Client: The target is a DUF6915 domain-containing protein from Solidesulfovibrio: MASFEQHCQETQNILGKRYEAVHKWLDEFFLVPPYGTRHRRLRHHEAGIREVERLFGLEAAKAARIHILMDLRMEGWRDGDPFPCDEAHFVDLGLW

The starting nanobody, numbered sequentially along its chain, is: EVQLVESGGGLVQAGGSLRLSCVASGIDLSTAPQAWYRQPPGNERDWVATIGLTLTVYADSVKGRFTVSRDNAKNTLYLQMNSLEPEDTATYYCWDSSLDIWGQGTLVTVSS

Predicted structure:
Amino acid sequence: MASFEQHCQETQNILGKRYEAVHKWLDEFFLVPPYGTRHRRLRHHEAGIREVERLFGLEAAKAARIHILMDLRMEGWRDGDPFPCDEAHFVDLGLW
Amino acid sequence: EVQLVESGGGLVQAGGSLRLSCVASGIDLSTAPQAWYRQPPGNERDWVATIGLTLTVYADSVKGRFTVSRDNAKNTLYLQMNSLEPEDTATYYCWDSSLDIWGQGTLVTVSS
């Protein structure tokens, strides 16, 4: 799992800002019931990115996509694989 | 000193309602998720509900009957419990995720 600092550094490198609030929000429920370690189904998808846009703006939504792609790729997702659109789709794809 | 203090427990008839409070001191509840748990007599502590920045999630057994809320100005977490059943009898605890700390609990007894 990519750490908070790894996510902040990646968006710093790509976008020029750390976007700490975005990364904290995306991982808000890590180790929090009922999600525990399976928390990504909650926000790591297109619907979650739209919520980041609503809460934090358009540039923050770019940081959210970068965060989610980093996590997906660390779990074996590759270009050409479907990107999860919402929680149900995330679960249907067998993502983690 | 950081402290969570639950209150509002008591004896209530089945079908009744209670509102529990969890007052925090030394910690700002608005910055992280909190949860309510309950421990029925002689049983393990069970998760009841979680409240985050924008999302609230409930255990299936309480969904539709219980509502969690947070008043940031009072730094207080609430659990509104409606349509209480004898199976809801337990000591109720609040929990803060940022410091992984618990209150001391408040007893709820639901009689038939």
């Amino acid at each position: 799992m990519a750490s908070f600092e790894q996510h902040c550094q990646e968006t710093q490198n790509i976008l020029g800002k750390r976007y700490e609030a975005v990364h904290k929000w995306l991982d808000e429920f890590f180790l929090v019931p009922p999600y525990g370690t399976r928390h990504r189904r909650l926000r790591h998808h297109e619907a979650g990115i739209r919520e980041v846009e609503r809460l934090f703006g358009l540039e923050a939504a770019k940081a959210a996509r970068i965060h989610i792609l980093m996590d997906l790729r660390m779990e074996g997702w590759r270009d050409g694989d479907p990107f999860p659109c919402d929680e149900a789709h995330f679960v249907d794809l067998g993502l983690w | 000193e950081v402290q969570l203090v639950e209150s509002g427990g008591g004896l209530v008839q089945a079908g009744g309602s209670l509102r529990l409070s969890c007052v925090a001191s030394g910690i700002d509840l608005s910055t992280a998720p909190q949860a309510w748990y309950r421990q029925p007599p002689g049983n393990e502590r069970d998760w009841v509900a979680t409240i985050g920045l924008t999302l609230t999630v409930y255990a299936d057994s309480v969904k539709g009957r219980f509502t969690v809320s947070r008043d940031n100005a009072k730094n207080t977490l609430y659990l509104q419990m409606n349509s209480l059943e004898p199976e809801d009898t337990a000591t109720y605890y609040c929990w803060d995720s940022s410091l992984d700390i618990w209150g001391q609990g408040t007893l709820v007894t639901v009689s038939s």

Consultant: All the structures and binding outcomes we discuss come from computation, not measurement.

Client: The first candidate combines L53I, V57F and L99R. In CDR2, Leu53 hydrogen-bonds through its backbone to target Glu28, and Val57 rests against target Pro34 and Tyr35. Leu99 in CDR3 makes no lasting contact. Should this bind worse than the starting sequence?

Consultant: No, it is predicted to bind better, and becomes the parent sequence. Ile53 keeps the hydrogen bond and also leans on Glu28. Phe57 holds Pro34 and Tyr35 and reaches target Phe29 and Leu42, while Arg99 stays free. Binder Tyr37 loses touch with target Pro33, and binder Leu55 with Leu42. An aromatic ring plausibly covers this hydrophobic patch better than valine, but the changes arrive together, so none can take the credit alone.

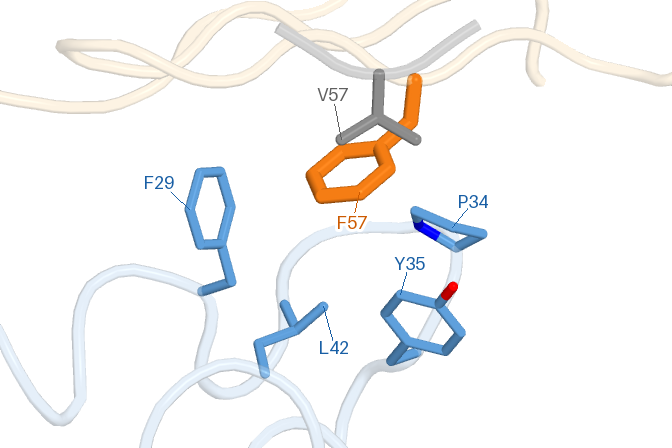
V57F beside target Phe29, Pro34, Tyr35 and Leu42, with the old side chain gray, the new one orange and target residues blue. Each close-up shows one of several predicted models, with close polar atoms joined by dashes; some don't hold up in repeat predictions, and the text doesn't count them.

Client: Ala32 in CDR1 has no stable contact with the target. Tighter or looser binding after A32S?

Consultant: Tighter, by prediction, so Ser32 joins the parent sequence. It makes no stable contact either, so the contacts leave the gain unexplained.

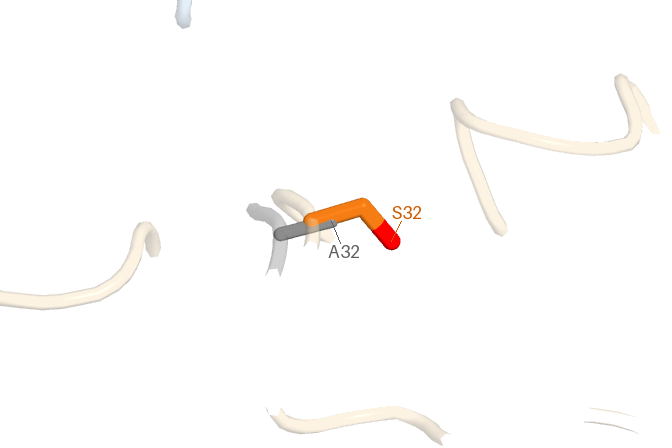
A32S, with no target residue near enough to draw.

Client: The binder's Pro33, in CDR1, sits against target Glu28, Phe29 and Val32. What's the verdict on P33A?

Consultant: Unfavourable, with weaker predicted binding. Ala33 keeps Phe29 and Val32 but loses Glu28, and binder Trp95 loses the target's Pro33. The proline ring probably both fills this space and stiffens the loop.

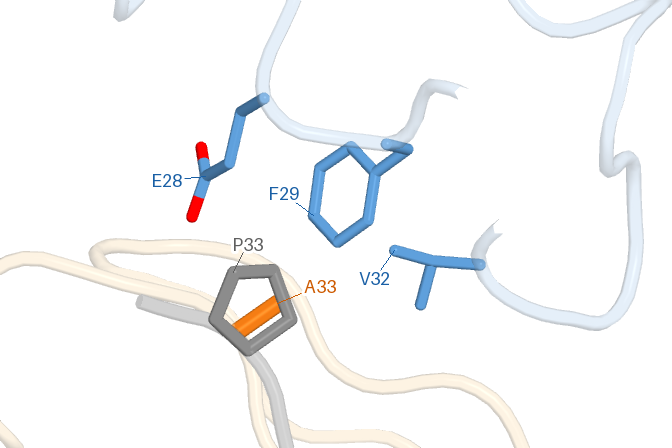
P33A beside target Glu28, Phe29 and Val32.

Client: P33F puts an aromatic ring against those same residues. I'm tempted to drop it from the panel. Would that mean missing a better binder?

Consultant: No, drop it; predicted binding falls sharply, and no reliable bound arrangement emerges. Phenylalanine may be too bulky here, and it also gives up proline's restraint on the backbone.

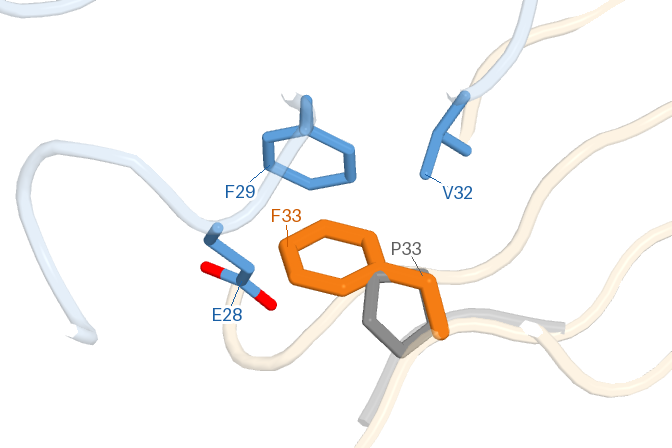
P33F laid onto the parent's pose, beside target Glu28, Phe29 and Val32.

Client: Ser97 in CDR3 only grazes target Val32. Is S97I worth synthesizing if my goal is tighter binding?

Consultant: No, it is expected to bind far worse, and its placement on the target is uncertain. A neighbouring valine might seem to invite a hydrophobic partner, but branched isoleucine may crowd the edge of the interface or disturb CDR3.

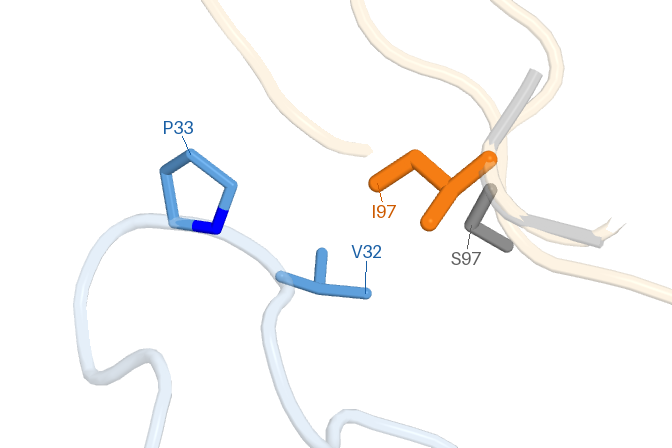
S97I near target Val32 and Pro33.

Client: Gly52 in CDR2 just brushes target Glu28 and Phe29. Should G52T bind worse than the parent sequence?

Consultant: Yes, far worse in the prediction, with no convincing complex. Glycine has no side chain, which probably lets the loop lie close to the target's helix. Threonine would need room that seems to be missing.

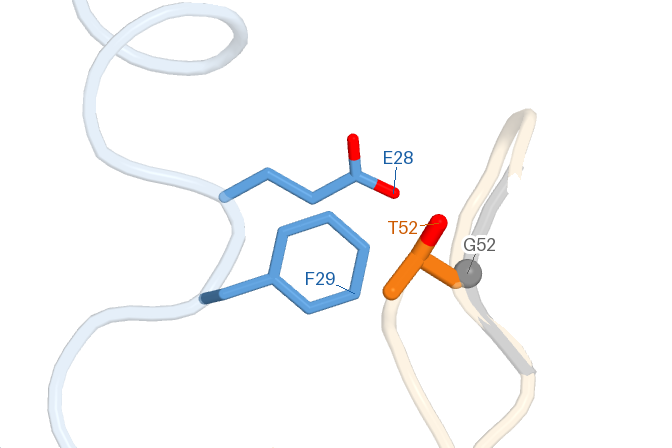
G52T laid onto the parent's pose, beside target Glu28 and Phe29.

Client: Thr50 in CDR2 lies against target Phe29 and hydrogen-bonds to the backbone of target Pro33. Tighter or looser after T50G?

Consultant: Much looser, as modelled, and the binder finds no dependable position. Threonine offers a methyl group for packing and a hydroxyl for hydrogen bonding. Glycine offers neither, and may loosen the binder's own strand as well.

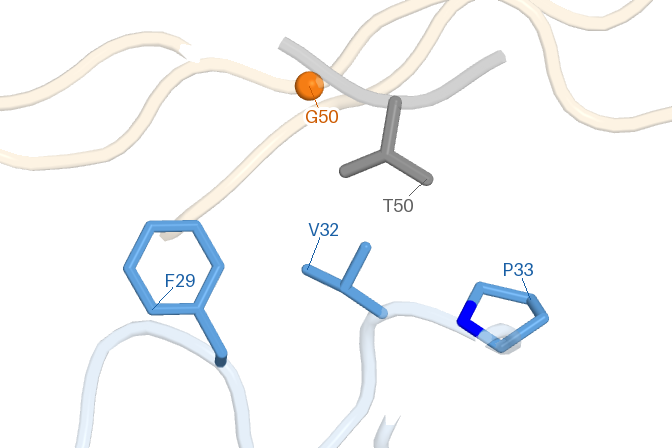
T50G near target Phe29, Val32 and Pro33.

Client: What's the verdict on I53L, R99L and D100M together? Ile53 touches target Glu28 and bonds to it through the backbone, while Arg99 and Asp100 in CDR3 have no regular partner on the target.

Consultant: Neutral. Predicted binding is about the same, so the parent sequence stays. Leu53 keeps both interactions with Glu28, as expected of a similar side chain on the same backbone, and Leu99 and Met100 remain unengaged. Restoring both starting leucines at no evident cost hints that V57F drove the first gain, although D100M prevents a clean comparison.

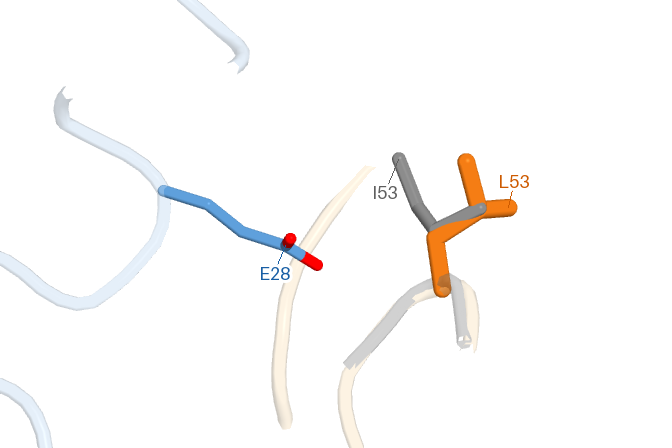
I53L beside target Glu28.

Client: T50M replaces the threonine that meets target Phe29 and the Pro33 backbone. Would leaving it off the panel mean missing a better binder?

Consultant: No, computed binding declines steeply, with no trustworthy bound structure. Methionine could in principle pack against an aromatic ring, but it is longer and has no hydroxyl. Like glycine, it probably forfeits the hydrogen bond.

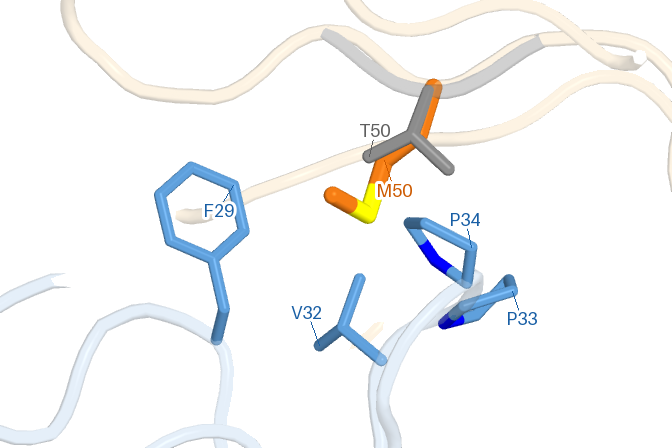
T50M laid onto the parent's pose, near target Phe29, Val32, Pro33 and Pro34.

Client: Next come G52A, L55E and F57L, all in CDR2. Gly52 skims target Glu28 and Phe29, Leu55 rests on Phe29, and Phe57 spans Phe29, Pro34, Tyr35 and Leu42. Is this worth synthesizing for tighter binding?

Consultant: No, it is predicted to bind far worse and cannot be placed with confidence. The candidate adds a methyl where space looks scarce, puts a charge beside Phe29 and removes an aromatic ring from the hydrophobic patch. Any of these could be responsible.

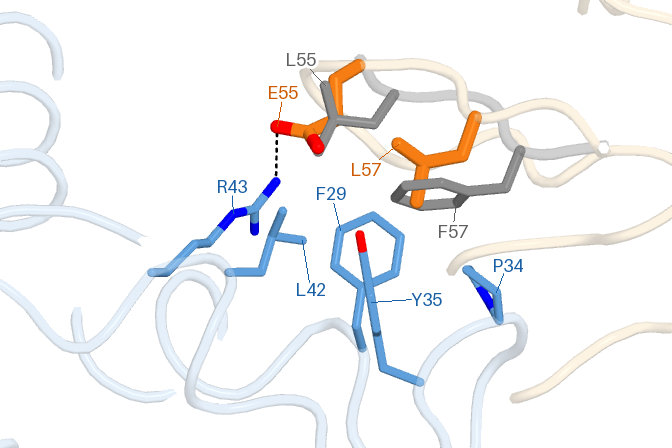
F57L and L55E near target Phe29, Pro34, Tyr35, Leu42 and Arg43.

Client: Should G52S alone, at the glycine lightly touching target Glu28 and Phe29, bind worse than the parent sequence?

Consultant: Yes, the prediction is far worse. Ser52 does settle against Phe29, but binder Thr50 loses its packing there, and Ile53 loses both its packing and its hydrogen bond with Glu28. Even a small side chain seems to wedge the loop away, so a new contact can cost more than it brings.

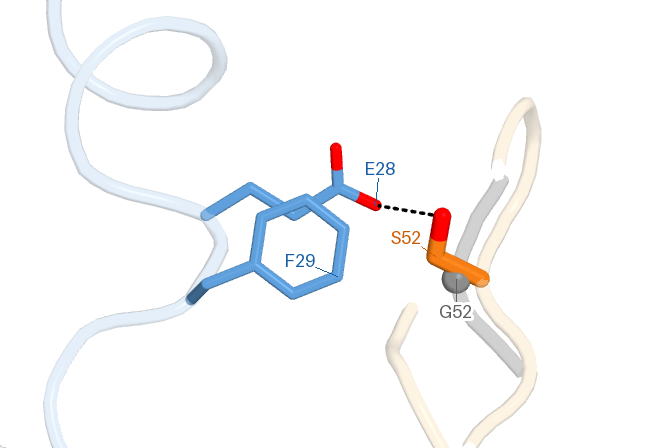
G52S beside target Glu28 and Phe29.

Client: T50I keeps a branched side chain where threonine meets target Phe29 and the Pro33 backbone. Tighter or looser?

Consultant: Far looser, by computation, with no well-defined complex. Isoleucine branches like threonine but is larger and lacks the hydroxyl. Taken with glycine and methionine, this suggests that the site needs a compact hydrogen-bond donor, and that hydrophobic bulk is no substitute.

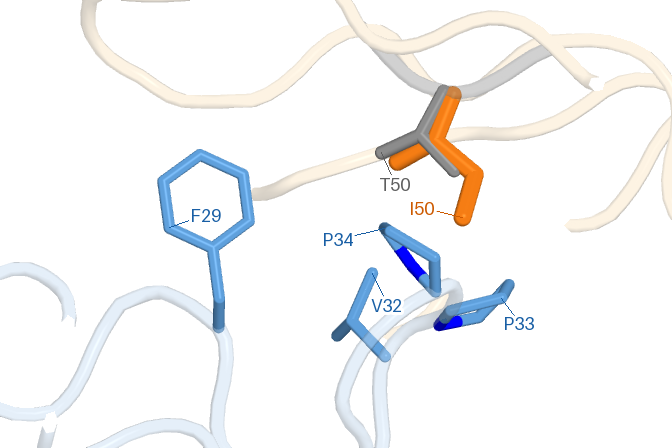
T50I laid onto the parent's pose, near target Phe29, Val32, Pro33 and Pro34.

Client: Trp95 in CDR3 lies against target Val32 and Pro33. What's the verdict on W95V?

Consultant: Strongly unfavourable for predicted binding. Val95 makes no persistent contact. Binder Thr54 gains a hydrogen bond to target Arg43, and binder Ser97 presses against Val32, but these do not compensate. Tryptophan's broad face probably cradles the target's loop in a way that short valine cannot.

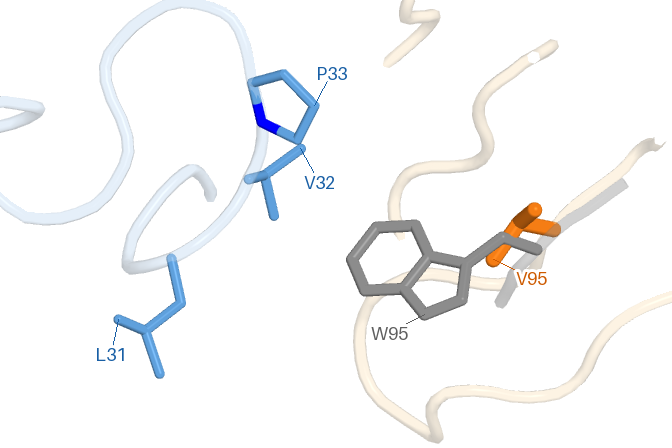
W95V near target Leu31, Val32 and Pro33.

Client: Another candidate carries L55Y, W95L and S97M. Leu55 contacts target Phe29, Trp95 contacts target Val32 and Pro33, and Ser97 just reaches Val32. If I drop it, do I miss a better binder?

Consultant: No, expected binding is much weaker, and the modelled arrangement is unreliable. Shrinking position 95 and enlarging position 97 each echo an earlier loss, though neither can be singled out here. The effect of Tyr55 itself remains unknown.

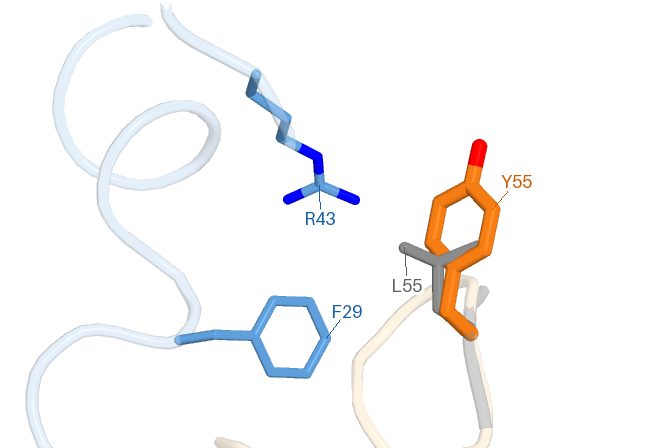
L55Y laid onto the parent's pose, near target Phe29 and Arg43.

Client: Is G52E with L55Q and F57M worth making for tighter binding? Gly52 lies close to target Glu28 and Phe29, Leu55 touches Phe29, and Phe57 covers Phe29, Pro34, Tyr35 and Leu42.

Consultant: No, it is predicted to be far worse, without a credible binding mode. Glu52 would bring bulk to a tight spot and a negative charge near Glu28. Gln55 is more polar than leucine, and Met57 lacks a flat ring. Their separate effects are unresolved, but every candidate replacing Gly52 so far fares badly.

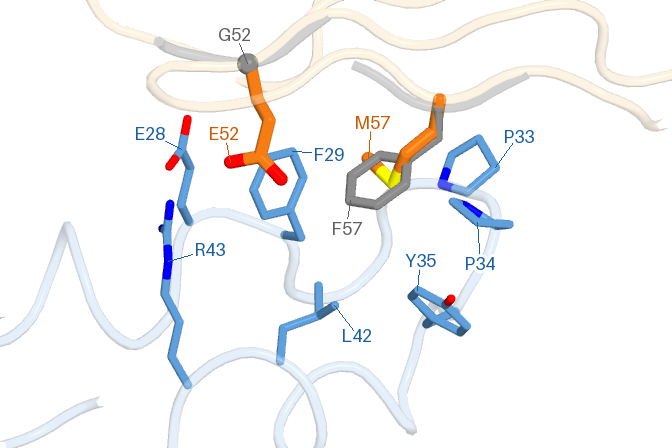
F57M and G52E laid onto the parent's pose, near target Glu28, Phe29, Pro33, Pro34, Tyr35, Leu42 and Arg43.

Client: Should P33M, at the binder proline resting on target Glu28, Phe29 and Val32, bind worse than the parent sequence?

Consultant: Yes, much worse as modelled, and the complex is poorly defined. Flexible methionine does not succeed where phenylalanine fails. Since alanine costs less than either, the site appears to tolerate a small residue better than a large one, with proline fitting best.

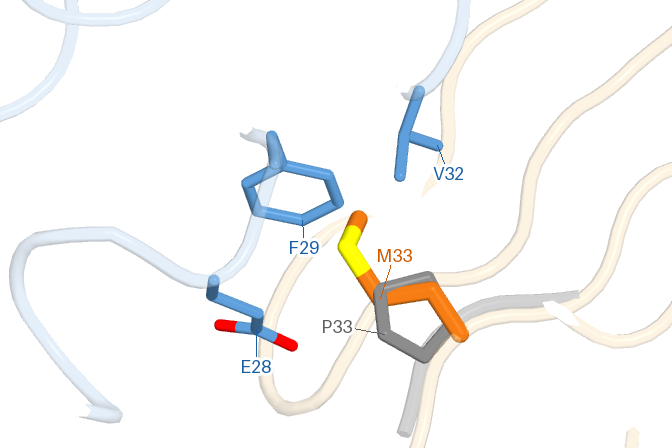
P33M laid onto the parent's pose, beside target Glu28, Phe29 and Val32.

Client: Now take P33E, T50K and I53L. Binder Pro33 meets target Glu28, Phe29 and Val32, Thr50 meets Phe29 and the target's Pro33 backbone, and Ile53 engages Glu28. Tighter or looser?

Consultant: Far looser in the prediction, with no clear placement on the target. Glu33 and Lys50 would put long, charged side chains into a snug, largely nonpolar contact. They are likelier causes than Leu53, which is tolerated in an earlier candidate, but this combination cannot separate them.

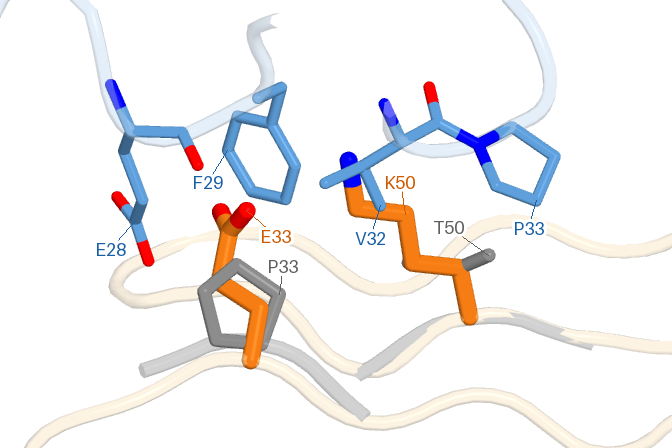
T50K and P33E laid onto the parent's pose, near target Glu28, Phe29, Val32 and Pro33.

Client: Which design comes out best overall?

Consultant: The one carrying A32S, L53I, V57F and L99R. It is predicted to bind far better than the starting nanobody, with a confidently modelled interface: EVQLVESGGGLVQAGGSLRLSCVASGIDLSTSPQAWYRQPPGNERDWVATIGITLTFYADSVKGRFTVSRDNAKNTLYLQMNSLEPEDTATYYCWDSSRDIWGQGTLVTVSS

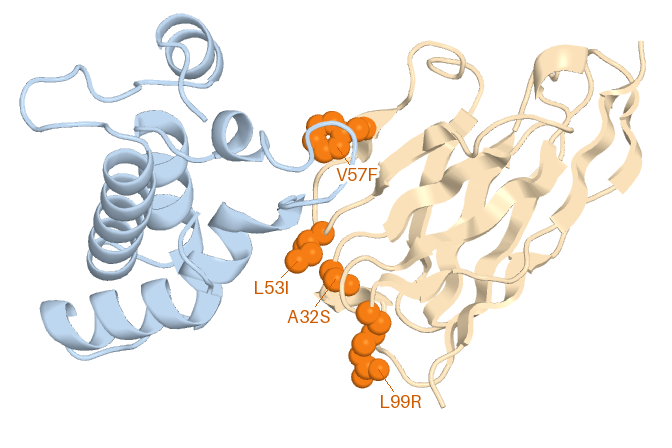
The final complex, with the target pale blue, the binder pale orange and side chains that differ from the start as orange spheres.

Client: So what does this target want from a binder?

Consultant: The predictions favor close, mostly hydrophobic packing around the target's helical Glu28 and Phe29, its loop from Val32 to Tyr35, and Leu42. On the binder, they favor compact Pro33, Thr50 with its hydrogen bond, and a broad Trp95. Framework Tyr37 and Trp47 also meet the target's Pro33 in the best design, though neither is varied.

In CDR2, they favor glycine at 52, and isoleucine or leucine at 53 with its backbone bonded to Glu28. Leu55 and aromatic Phe57 suit the patch around Phe29, although they are only tested in combinations. Ser32 is favored for reasons the contacts don't show, and positions 99 and 100 look tolerant. The changes to avoid are any side chain at 52, bulk at 33 or 97, a smaller residue at 95, loss of the hydroxyl at 50 and, more tentatively, charges within the hydrophobic contact.